How does an antibody grip a surface where exposed hydrophobic side chains sit among charges and strand backbone? Covering the greasy parts risks stripping water from polar groups, which then need new partners. That was the problem posed by a bacterial biotin carboxyl carrier protein, a subunit of acetyl-CoA carboxylase.

Here is the target: MSEIRAPITGNVWKVLVGEGDAIEVDQMVAILESMKLEIPVESEHAGTVKKVLVRPDDVVTEGDVMVELG

And here is the starting antibody Fv: VH: QVQLKQSGPGLVQPSQSLSITCTVSGFSLTDVLIHWVRQSPGKGLEWLGVIWNNGRKYYNTPFTSRLSINKDNSKSQVFFKMNSLQSNDTAIYYCARSLSWLPDYFDYWGQGTLVTVSA VL: DILLTQSPVILSVSPGERVSFSCRASQSVSNRLHWYQQRTNGSPRLLIKYATTLADGIPSRFSGSGSGTDFTLSINSVESEDIADYYCQQSYGAADTFGAGTKLELK

A model of the two together, with the target as the first chain:
């Protein structure tokens, strides 16, 4: 099981994927906002989305799991 | 003064490709996102996709297989291409901008390009 | 995709009247709901951002309210130049979506 983690602390601006979606390496799966900058969250793994653990407006800390792949 | 100017209207045969150039002035493409939105009688306003200030792209799911958005920052131009057009792709196509730090809404729009796909 | 339902389809009013436009979202969009005006043969024009904030250059007779799923655009005294179609747009979901619009016309 692979996980996609927050690369920095910030607010979740958008979640671009849902359960069951097929994900490719380097695919953008979410966008964080930190200090008025938008930070893409890209997957280092291919897989199928098993769970999405964040919603827009959630606050995440660097390293938090945002998406689980199956 | 902020302007987005789109290349002119097109008549497209079924299965052919559509290309629209959006030329901007009054701002730098490195400071904005450029979105593409179309308007048709059947589906109203539809968001198609976006190119980021850094050149990353995101396309609305129904269009991922046939949409390509590119830009040339030095020429202040954004290029919209959509393949395999059918009659239900007949619409007015807009480019619209959002500031990269205010990406939620579209503060300036192009004049629109009417695209008609013959039956 | 998040569905935005606008009502009514058509508003018919006399100049000087107050009018309200409704937009309901199929799920919460927080305050990420924006309003546009489109005159005949024109492009959309931003009126209200983030549900309640007036965009630059928009007359103060326009206002917005709501959050979550239920949003309202109001014009406190309609002028003839306000005859147009009005659309809501959400930016909460992965894809932005728009309502089908409300047409404002004069009696």
């Amino acid at each position: 099981m692979s996980e996609i983690r927050a690369p920095i602390t910030g607010n979740v601006w958008k979640v671009l994927v849902g359960e069951g979606d097929a994900i490719e390496v380097d695919q953008m799966v979410a966008i964080l906002e930190s200090m008025k900058l938008e930070i893409p969250v890209e997957s280092e793994h291919a897989g199928t989305v098993k769970k999405v653990l964040v919603r827009p407006d959630d606050v995440v800390t660097e390293g938090d799991v945002m998406v689980e792949l199956g | 003064q902020v302007q987005l100017k789109q290349s002119g209207p097109g008549l497209v045969q079924p299965s052919q490709s559509l290309s629209i150039t959006c030329t901007v002035s009054g701002f730098s493409l490195t400071d904005v996102l450029i979105h593409w939105v179309r308007q048709s009688p059947g589906k109203g306003l539809e968001w198609l996709g976006v190119i980021w200030n850094n050149g990353r792209k995101y396309y609305n799911t129904p269009f991922t297989s046939r949409l390509s958005i590119n830009k040339d920052n030095s020429k202040s131009q954004v290029f919209f291409k959509m393949n395999s057009l059918q009659s239900n792709d007949t619409a007015i196509y807009y480019c619209a901008r959002s500031l990269s730090w205010l990406p939620d809404y579209f503060d300036y729009w192009g004049q629109g390009t009417l695209v008609t796909v013959s039956a | 995709d998040i569905l935005l339902t606008q009502s009514p389809v058509i508003l018919s009013v006399s100049p000087g009247e107050r009018v309200s436009f409704s937009c309901r979202a199929s799920q919460s969009v927080s305050n990420r709901l924006h309003w546009y005006q489109q005159r005949t043969n024109g492009s959309p024009r931003l009126l209200i951002k983030y549900a309640t904030t007036l965009a630059d250059g928009i007359p103060s007779r326009f206002s917005g309210s709501g959050s979550g799923t239920d949003f309202t655009l109001s014009i406190n005294s309609v002028e003839s130049e306000d005859i147009a179609d009005y659309y809501c747009q959400q930016s909460y979901g992965a894809a932005d979506t728009f309502g089908a619009g409300t047409k404002l016309e004069l009696k």

Every structure and outcome you'll hear about was computed, and none was measured. Binder residues carry VH or VL, numbered sequentially along each chain; all others belong to the target.

## Round 1: Both CDR3 loops

We began with VH Asp104→Asn, VL Ser91→Thr and VL Ala94→Asn. The original residues, respectively, hydrogen-bonded to Trp13, made a backbone hydrogen bond to Lys14, and rested against Leu16.

As long as these mutations were included, the binder was predicted to fall far short of the start. No reliable pose emerged, leaving the cause open.

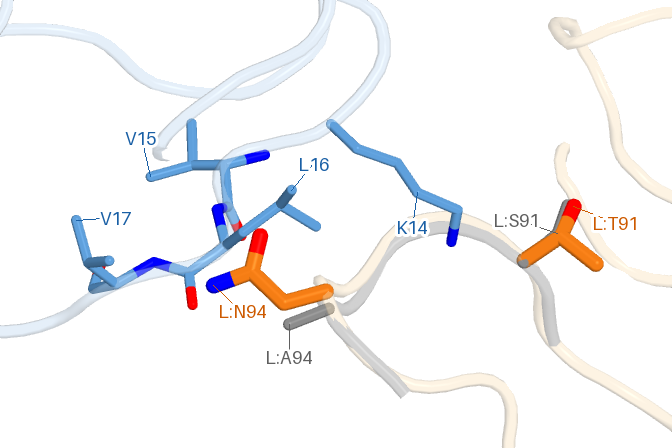
VL Ala94→Asn and VL Ser91→Thr are overlaid on the earlier pose near Lys14 and Leu16, with old side chains gray, new ones orange and target residues blue. The close-ups each come from a single predicted structure, whose polar contacts are dashed; the discussion ignores those that don't recur across predictions.

## Round 2: Two aromatics and a glycine

Next came VH Trp52→Phe, VL Tyr92→Trp and VL Gly93→Lys. The tryptophan had touched Trp13, Met28 and Ile31, the tyrosine Pro56, and the glycine's backbone Lys14.

Once these were in the sequence, predicted affinity was far lower. The pose was uncertain, though a lysine so near Lys14 might have been repelled.

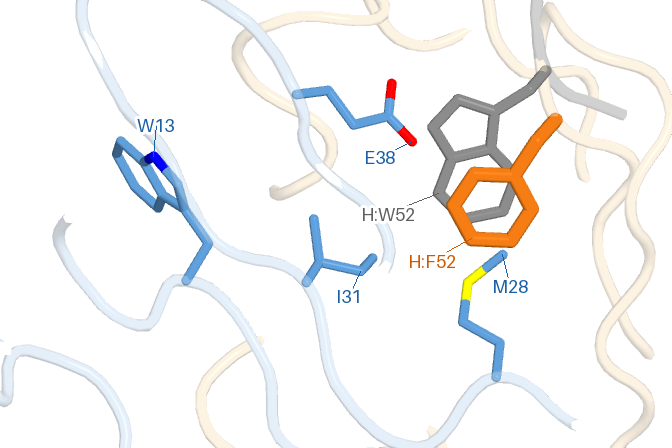
VH Trp52→Phe is shown with Trp13, Met28 and Ile31.

## Round 3: Rings in CDR-H2

VH Asn54→Phe changed a residue without steady contacts, while VH Arg56→Trp replaced one that lay against Pro40 and formed a salt bridge with Glu42.

This pair shifted modelled binding favorably, giving a new running best. The tryptophan covered Met28, Pro40 and Glu42, while the phenylalanine found no lasting partner. Broad packing may have outweighed the salt bridge, but neither mutation was tested alone.

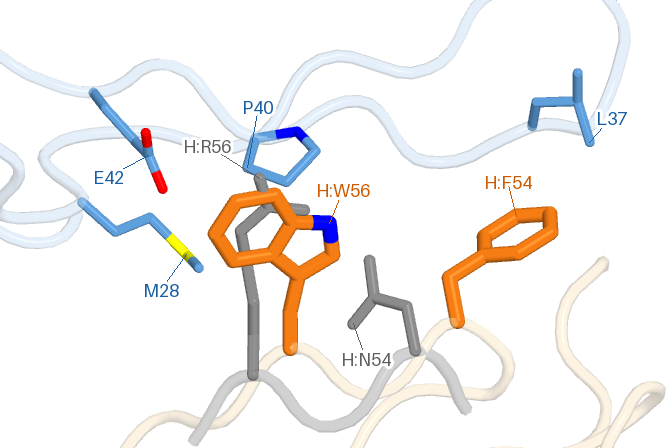
VH Arg56→Trp and VH Asn54→Phe appear with Met28, Pro40 and Glu42.

## Round 4: Three loops at once

We then had VH Trp56→Val at that newly packed position, VH Pro103→Phe at a contact with Trp13, and VL Gly93→Glu at a backbone bond to Lys14.

After these mutations, computed affinity was lower. Valine reached only Met28, phenylalanine made no steady contact, and glutamate merely grazed Lys14. New contacts from VH Ser100 and VH Trp101 apparently could not cover the losses.

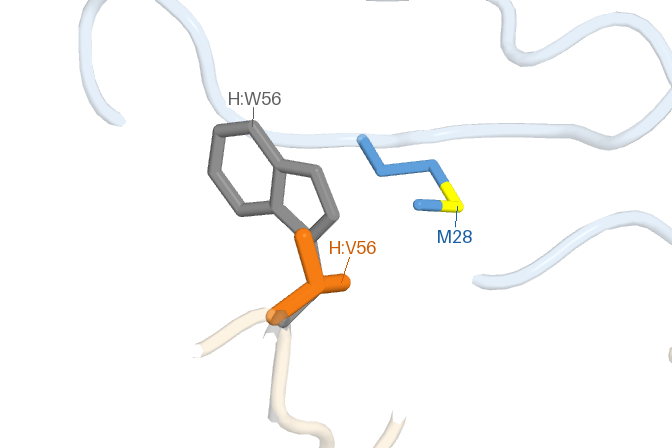
VH Trp56→Val is shown beside Met28, with the old binder overlaid on the new pose.

## Round 5: Along CDR-L3

VL Ser91→Lys, VL Tyr92→Gly and VL Gly93→Asn rewrote a stretch that held Lys14 by two backbone hydrogen bonds and leaned on Pro56.

With these included, the binder was expected to underperform the running best badly. It could not be placed reliably; losing the ring and adding positive charge near Lys14 were both plausible costs.

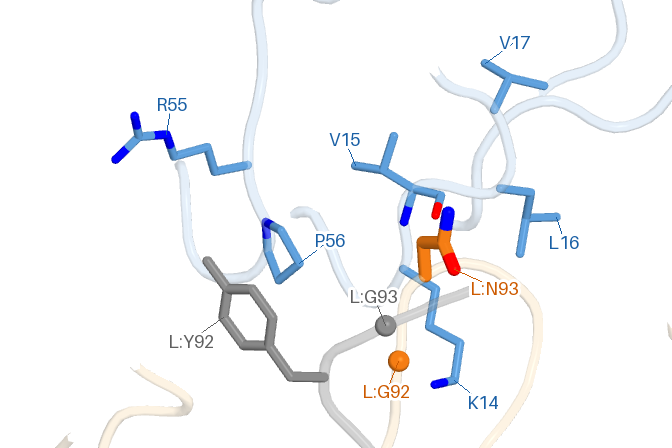
VL Gly93→Asn and VL Tyr92→Gly are overlaid on the earlier pose near Lys14 and Pro56.

## Round 6: An acid and a ring

VH Asp104→Glu lengthened a side chain hydrogen-bonded to Trp13, and VL Tyr92→His changed the ring against Pro56.

Once both were present, predicted affinity was much lower. The swaps looked conservative, and no trustworthy pose was available to explain the drop.

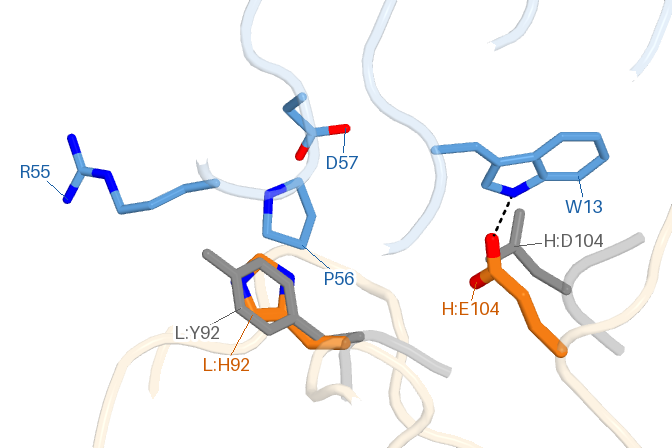
VL Tyr92→His and VH Asp104→Glu appear with Trp13, Pro56 and Asp57.

## Round 7: Around Trp13

This round combined VH Asp104→Tyr, VL Ser30→Gly and VL Arg32→Thr. The aspartate had bonded to Trp13, and the serine had brushed Asp57. The arginine had lain against Trp13, hydrogen-bonded to its backbone and paired with Asp57.

Placed in the running best, the trio shifted modelled binding very unfavorably. The pose was unresolved, but threonine was probably too short to do the arginine's three jobs.

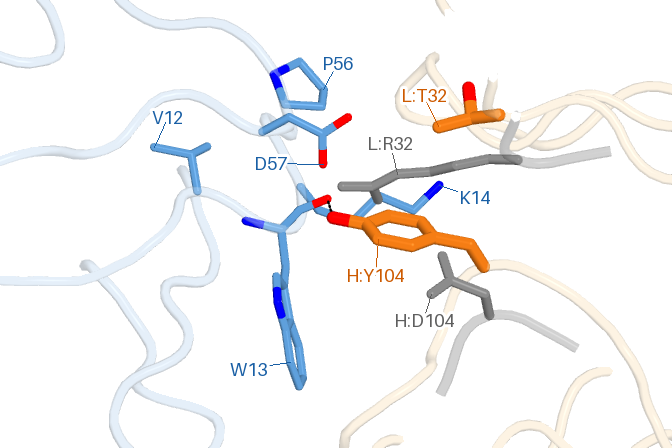
VH Asp104→Tyr and VL Arg32→Thr are shown with Trp13 and Asp57.

## Round 8: A charge reversal

VL Arg32→Glu reversed that arginine's charge. With it came VH Ser100→Gln, at a faint contact with Glu38, and VL Gly93→Asn, at the bond to Lys14.

After these, computed affinity was far lower, with no dependable pose. Repulsion from Asp57 may have contributed.

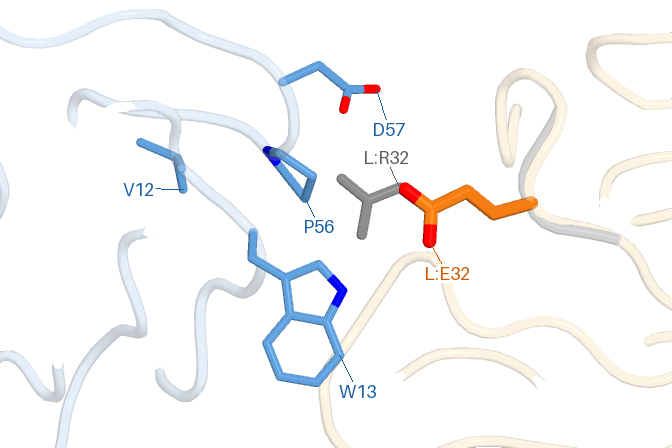
VL Arg32→Glu is overlaid on the earlier pose near Trp13 and Asp57.

## Round 9: Charges in CDR-H2

Now consider VH Trp52→Asp, VH Asn53→Arg and VH Ser100→Gly. In the running best, the tryptophan touched Ile31, the asparagine had no steady partner, and the serine skimmed Glu38.

As long as these were included, the binder was predicted to outbind the running best, and it took over. The pose shifted: VH Arg53 formed a salt bridge with Glu38, while VH Trp101 gained a backbone bond to Trp13 and packing against Lys14 and Leu16.

VH Asp52 only brushed Met28, and VH Pro103's packing and VH Asp104's hydrogen bond with Trp13 disappeared. Perhaps the two smaller residues let CDR-H3 resettle while the arginine anchored it nearby.

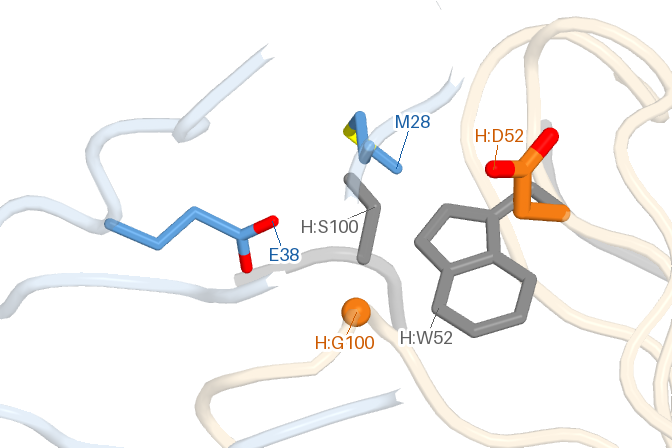
VH Trp52→Asp and VH Ser100→Gly appear near Met28 and Glu38, with the old binder overlaid on the new pose.

## Round 10: Branched side chains

VH Val32→Thr altered a residue without steady contacts. VH Leu102→Ile altered one that touched Trp13, Glu33 and Glu38, with a backbone bond to the last.

Once these were in, predicted affinity was essentially unchanged, and the running best stayed. Isoleucine kept those contacts and added Ile31, suggesting either shape fitted.

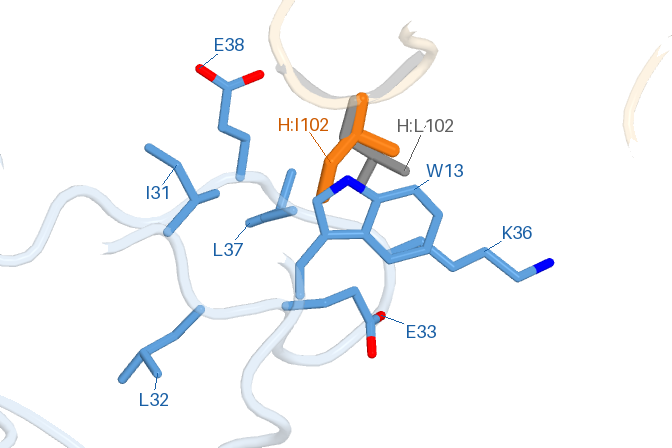
VH Leu102→Ile is shown among Trp13, Ile31, Glu33 and Glu38.

## Round 11: Moving an acid

VH Asp52→Asn changed a light contact with Met28. VH Trp101→Glu replaced a residue nestled among Lys14, Leu16, Met28, Ile31 and Glu38, with backbone bonds to Trp13 and Glu38.

Together they shifted modelled binding sharply for the worse. The pose moved, glutamate touched only Lys36, and asparagine grazed Glu38. An acid was probably a poor substitute for a ring on that largely hydrophobic patch.

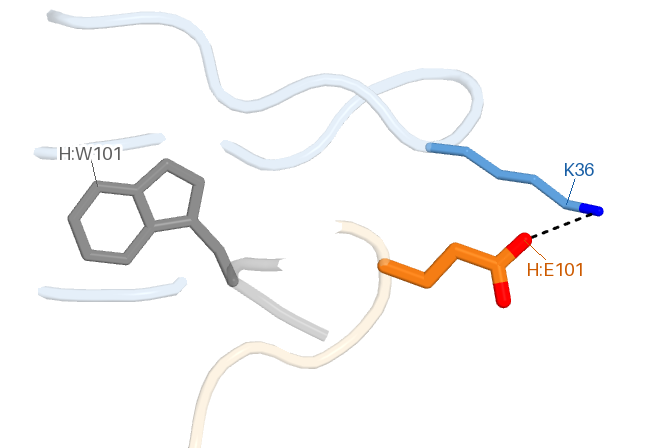
VH Trp101→Glu is shown beside Lys36, with the old binder overlaid on the new pose.

## Round 12: Small side chains

Next were VH Ser98→Thr, VL Ser91→Ala and VL Ala94→Ser. The first position had no steady contact, the second bonded to Lys14 through its backbone, and the third brushed Lys14 and Val15.

After these, computed affinity was higher, and all three were carried forward. VL Ser94 hydrogen-bonded to Val15's backbone, VL Ala91 kept its bond, and VL Tyr92 gained packing and a hydrogen bond with Asp57. The added bonds likely helped, though VH Thr98, still without a partner, might have acted indirectly.

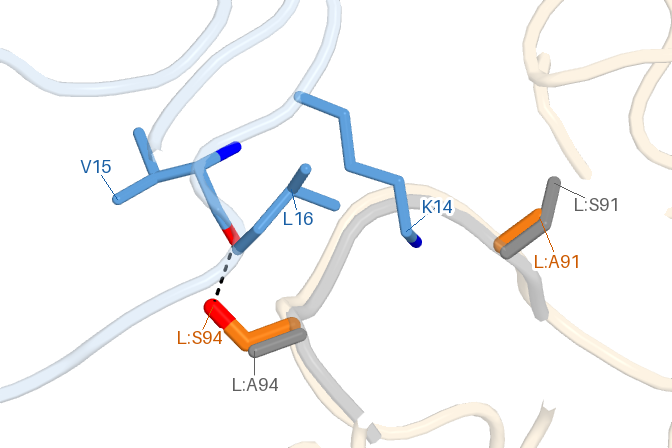
VL Ala94→Ser and VL Ser91→Ala appear with Lys14, Val15 and Leu16.

## Round 13: Rings to branches

VH Trp56→Thr replaced a ring that by now lay across Glu24, Asp26 and Gln27. VL Tyr92→Val replaced one that packed and hydrogen-bonded with Pro56 and Asp57.

With both included, the binder was predicted to trail the running best by far. No convincing pose emerged, but the shorter side chains presumably could not span those loops.

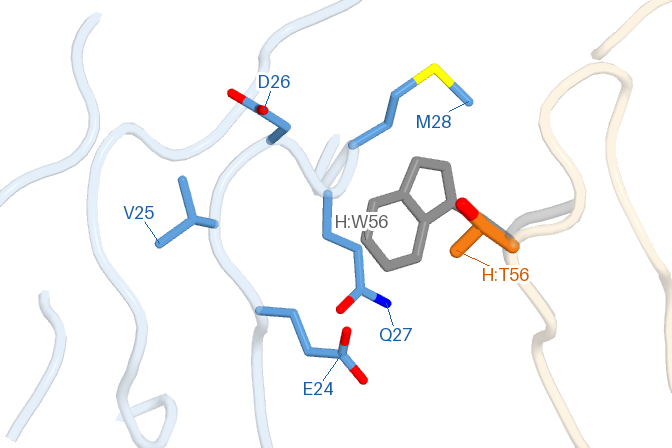
VH Trp56→Thr is overlaid on the earlier pose near Glu24, Asp26 and Gln27.

## Round 14: Three hydroxyls

VH Arg53→Ser, VH Trp56→Tyr and VH Gly100→Ser changed Glu38's salt-bridge partner, that same loop-covering tryptophan, and a glycine just reaching Glu38.

Once these were in, expected affinity was far lower. VH Ser53 had no steady contact, VH Tyr56 met Met28 and Glu42, and VH Ser100 hydrogen-bonded to Glu38. That neutral bond may have been poor compensation for the salt bridge and loop packing.

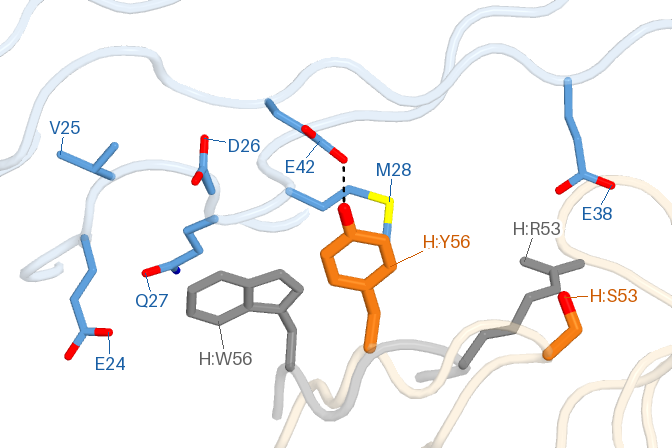
VH Trp56→Tyr and VH Arg53→Ser are shown with Asp26, Met28, Glu38 and Glu42.

## Round 15: Around Met28

VH Asp52→Leu changed a residue now resting on Met28, and VH Trp56→Tyr again changed the ring over Glu24, Asp26 and Gln27.

Placed in the running best, the pair shifted predicted binding very unfavorably. In an altered pose, leucine skimmed Ile31 and Glu38, tyrosine lay on Met28 and Pro40, and VH Tyr58 and VH Trp101 lost hydrogen bonds to Met28 and Trp13, respectively. The rearrangement probably cost more than the new packing returned.

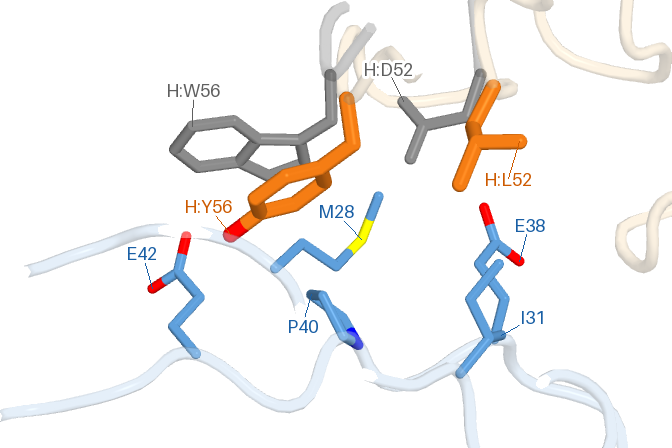
VH Trp56→Tyr and VH Asp52→Leu appear near Met28, Ile31 and Pro40, with the old binder overlaid on the new pose.

## What this target wanted

The overall best came from round 12 and was predicted to bind far better than the start: VH: QVQLKQSGPGLVQPSQSLSITCTVSGFSLTDVLIHWVRQSPGKGLEWLGVIDRFGWKYYNTPFTSRLSINKDNSKSQVFFKMNSLQSNDTAIYYCARTLGWLPDYFDYWGQGTLVTVSA VL: DILLTQSPVILSVSPGERVSFSCRASQSVSNRLHWYQQRTNGSPRLLIKYATTLADGIPSRFSGSGSGTDFTLSINSVESEDIADYYCQQAYGSADTFGAGTKLELK

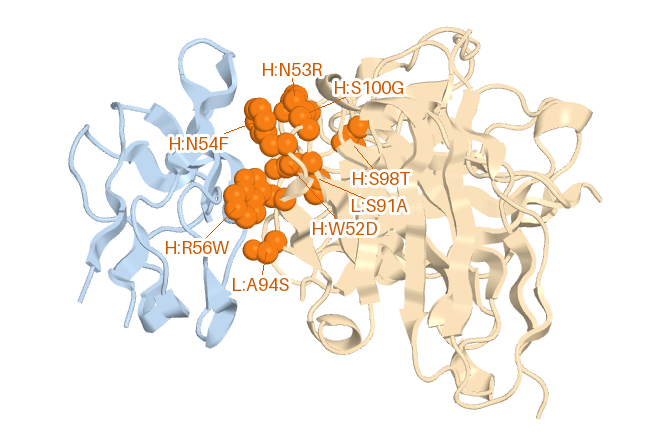
The final complex shows the target in pale blue, the binder in pale orange, and side chains changed from the start as orange spheres.

In VH, the predictions favored a large ring, VH Trp101, over Leu16, Met28 and Ile31, with leucine or isoleucine at VH 102 against Trp13. Around these, they favored positive VH Arg53 opposite Glu38, which arrived with compact VH Asp52 and VH Gly100, and broad VH Trp56 over the Glu24–Gln27 loop. VH Tyr58, never varied, bonded to Met28's backbone.

In VL, they favored VL Arg32 against Trp13, VL Tyr92 across Pro56 and Asp57, and small residues along the strand: VL Ala91 and VL Gly93 offered backbone to Lys14, and VL Ser94 bonded to Val15. VL Asp96 paired with Lys14 and VL Tyr50 touched Trp13, though neither was tested.

They disfavored designs that shrank the rings at VH 56, VH 101 or VL 92, removed either arginine, or enlarged VL 91 or VL 93. Since mutations always came in groups, take those warnings as applying to the combinations tried.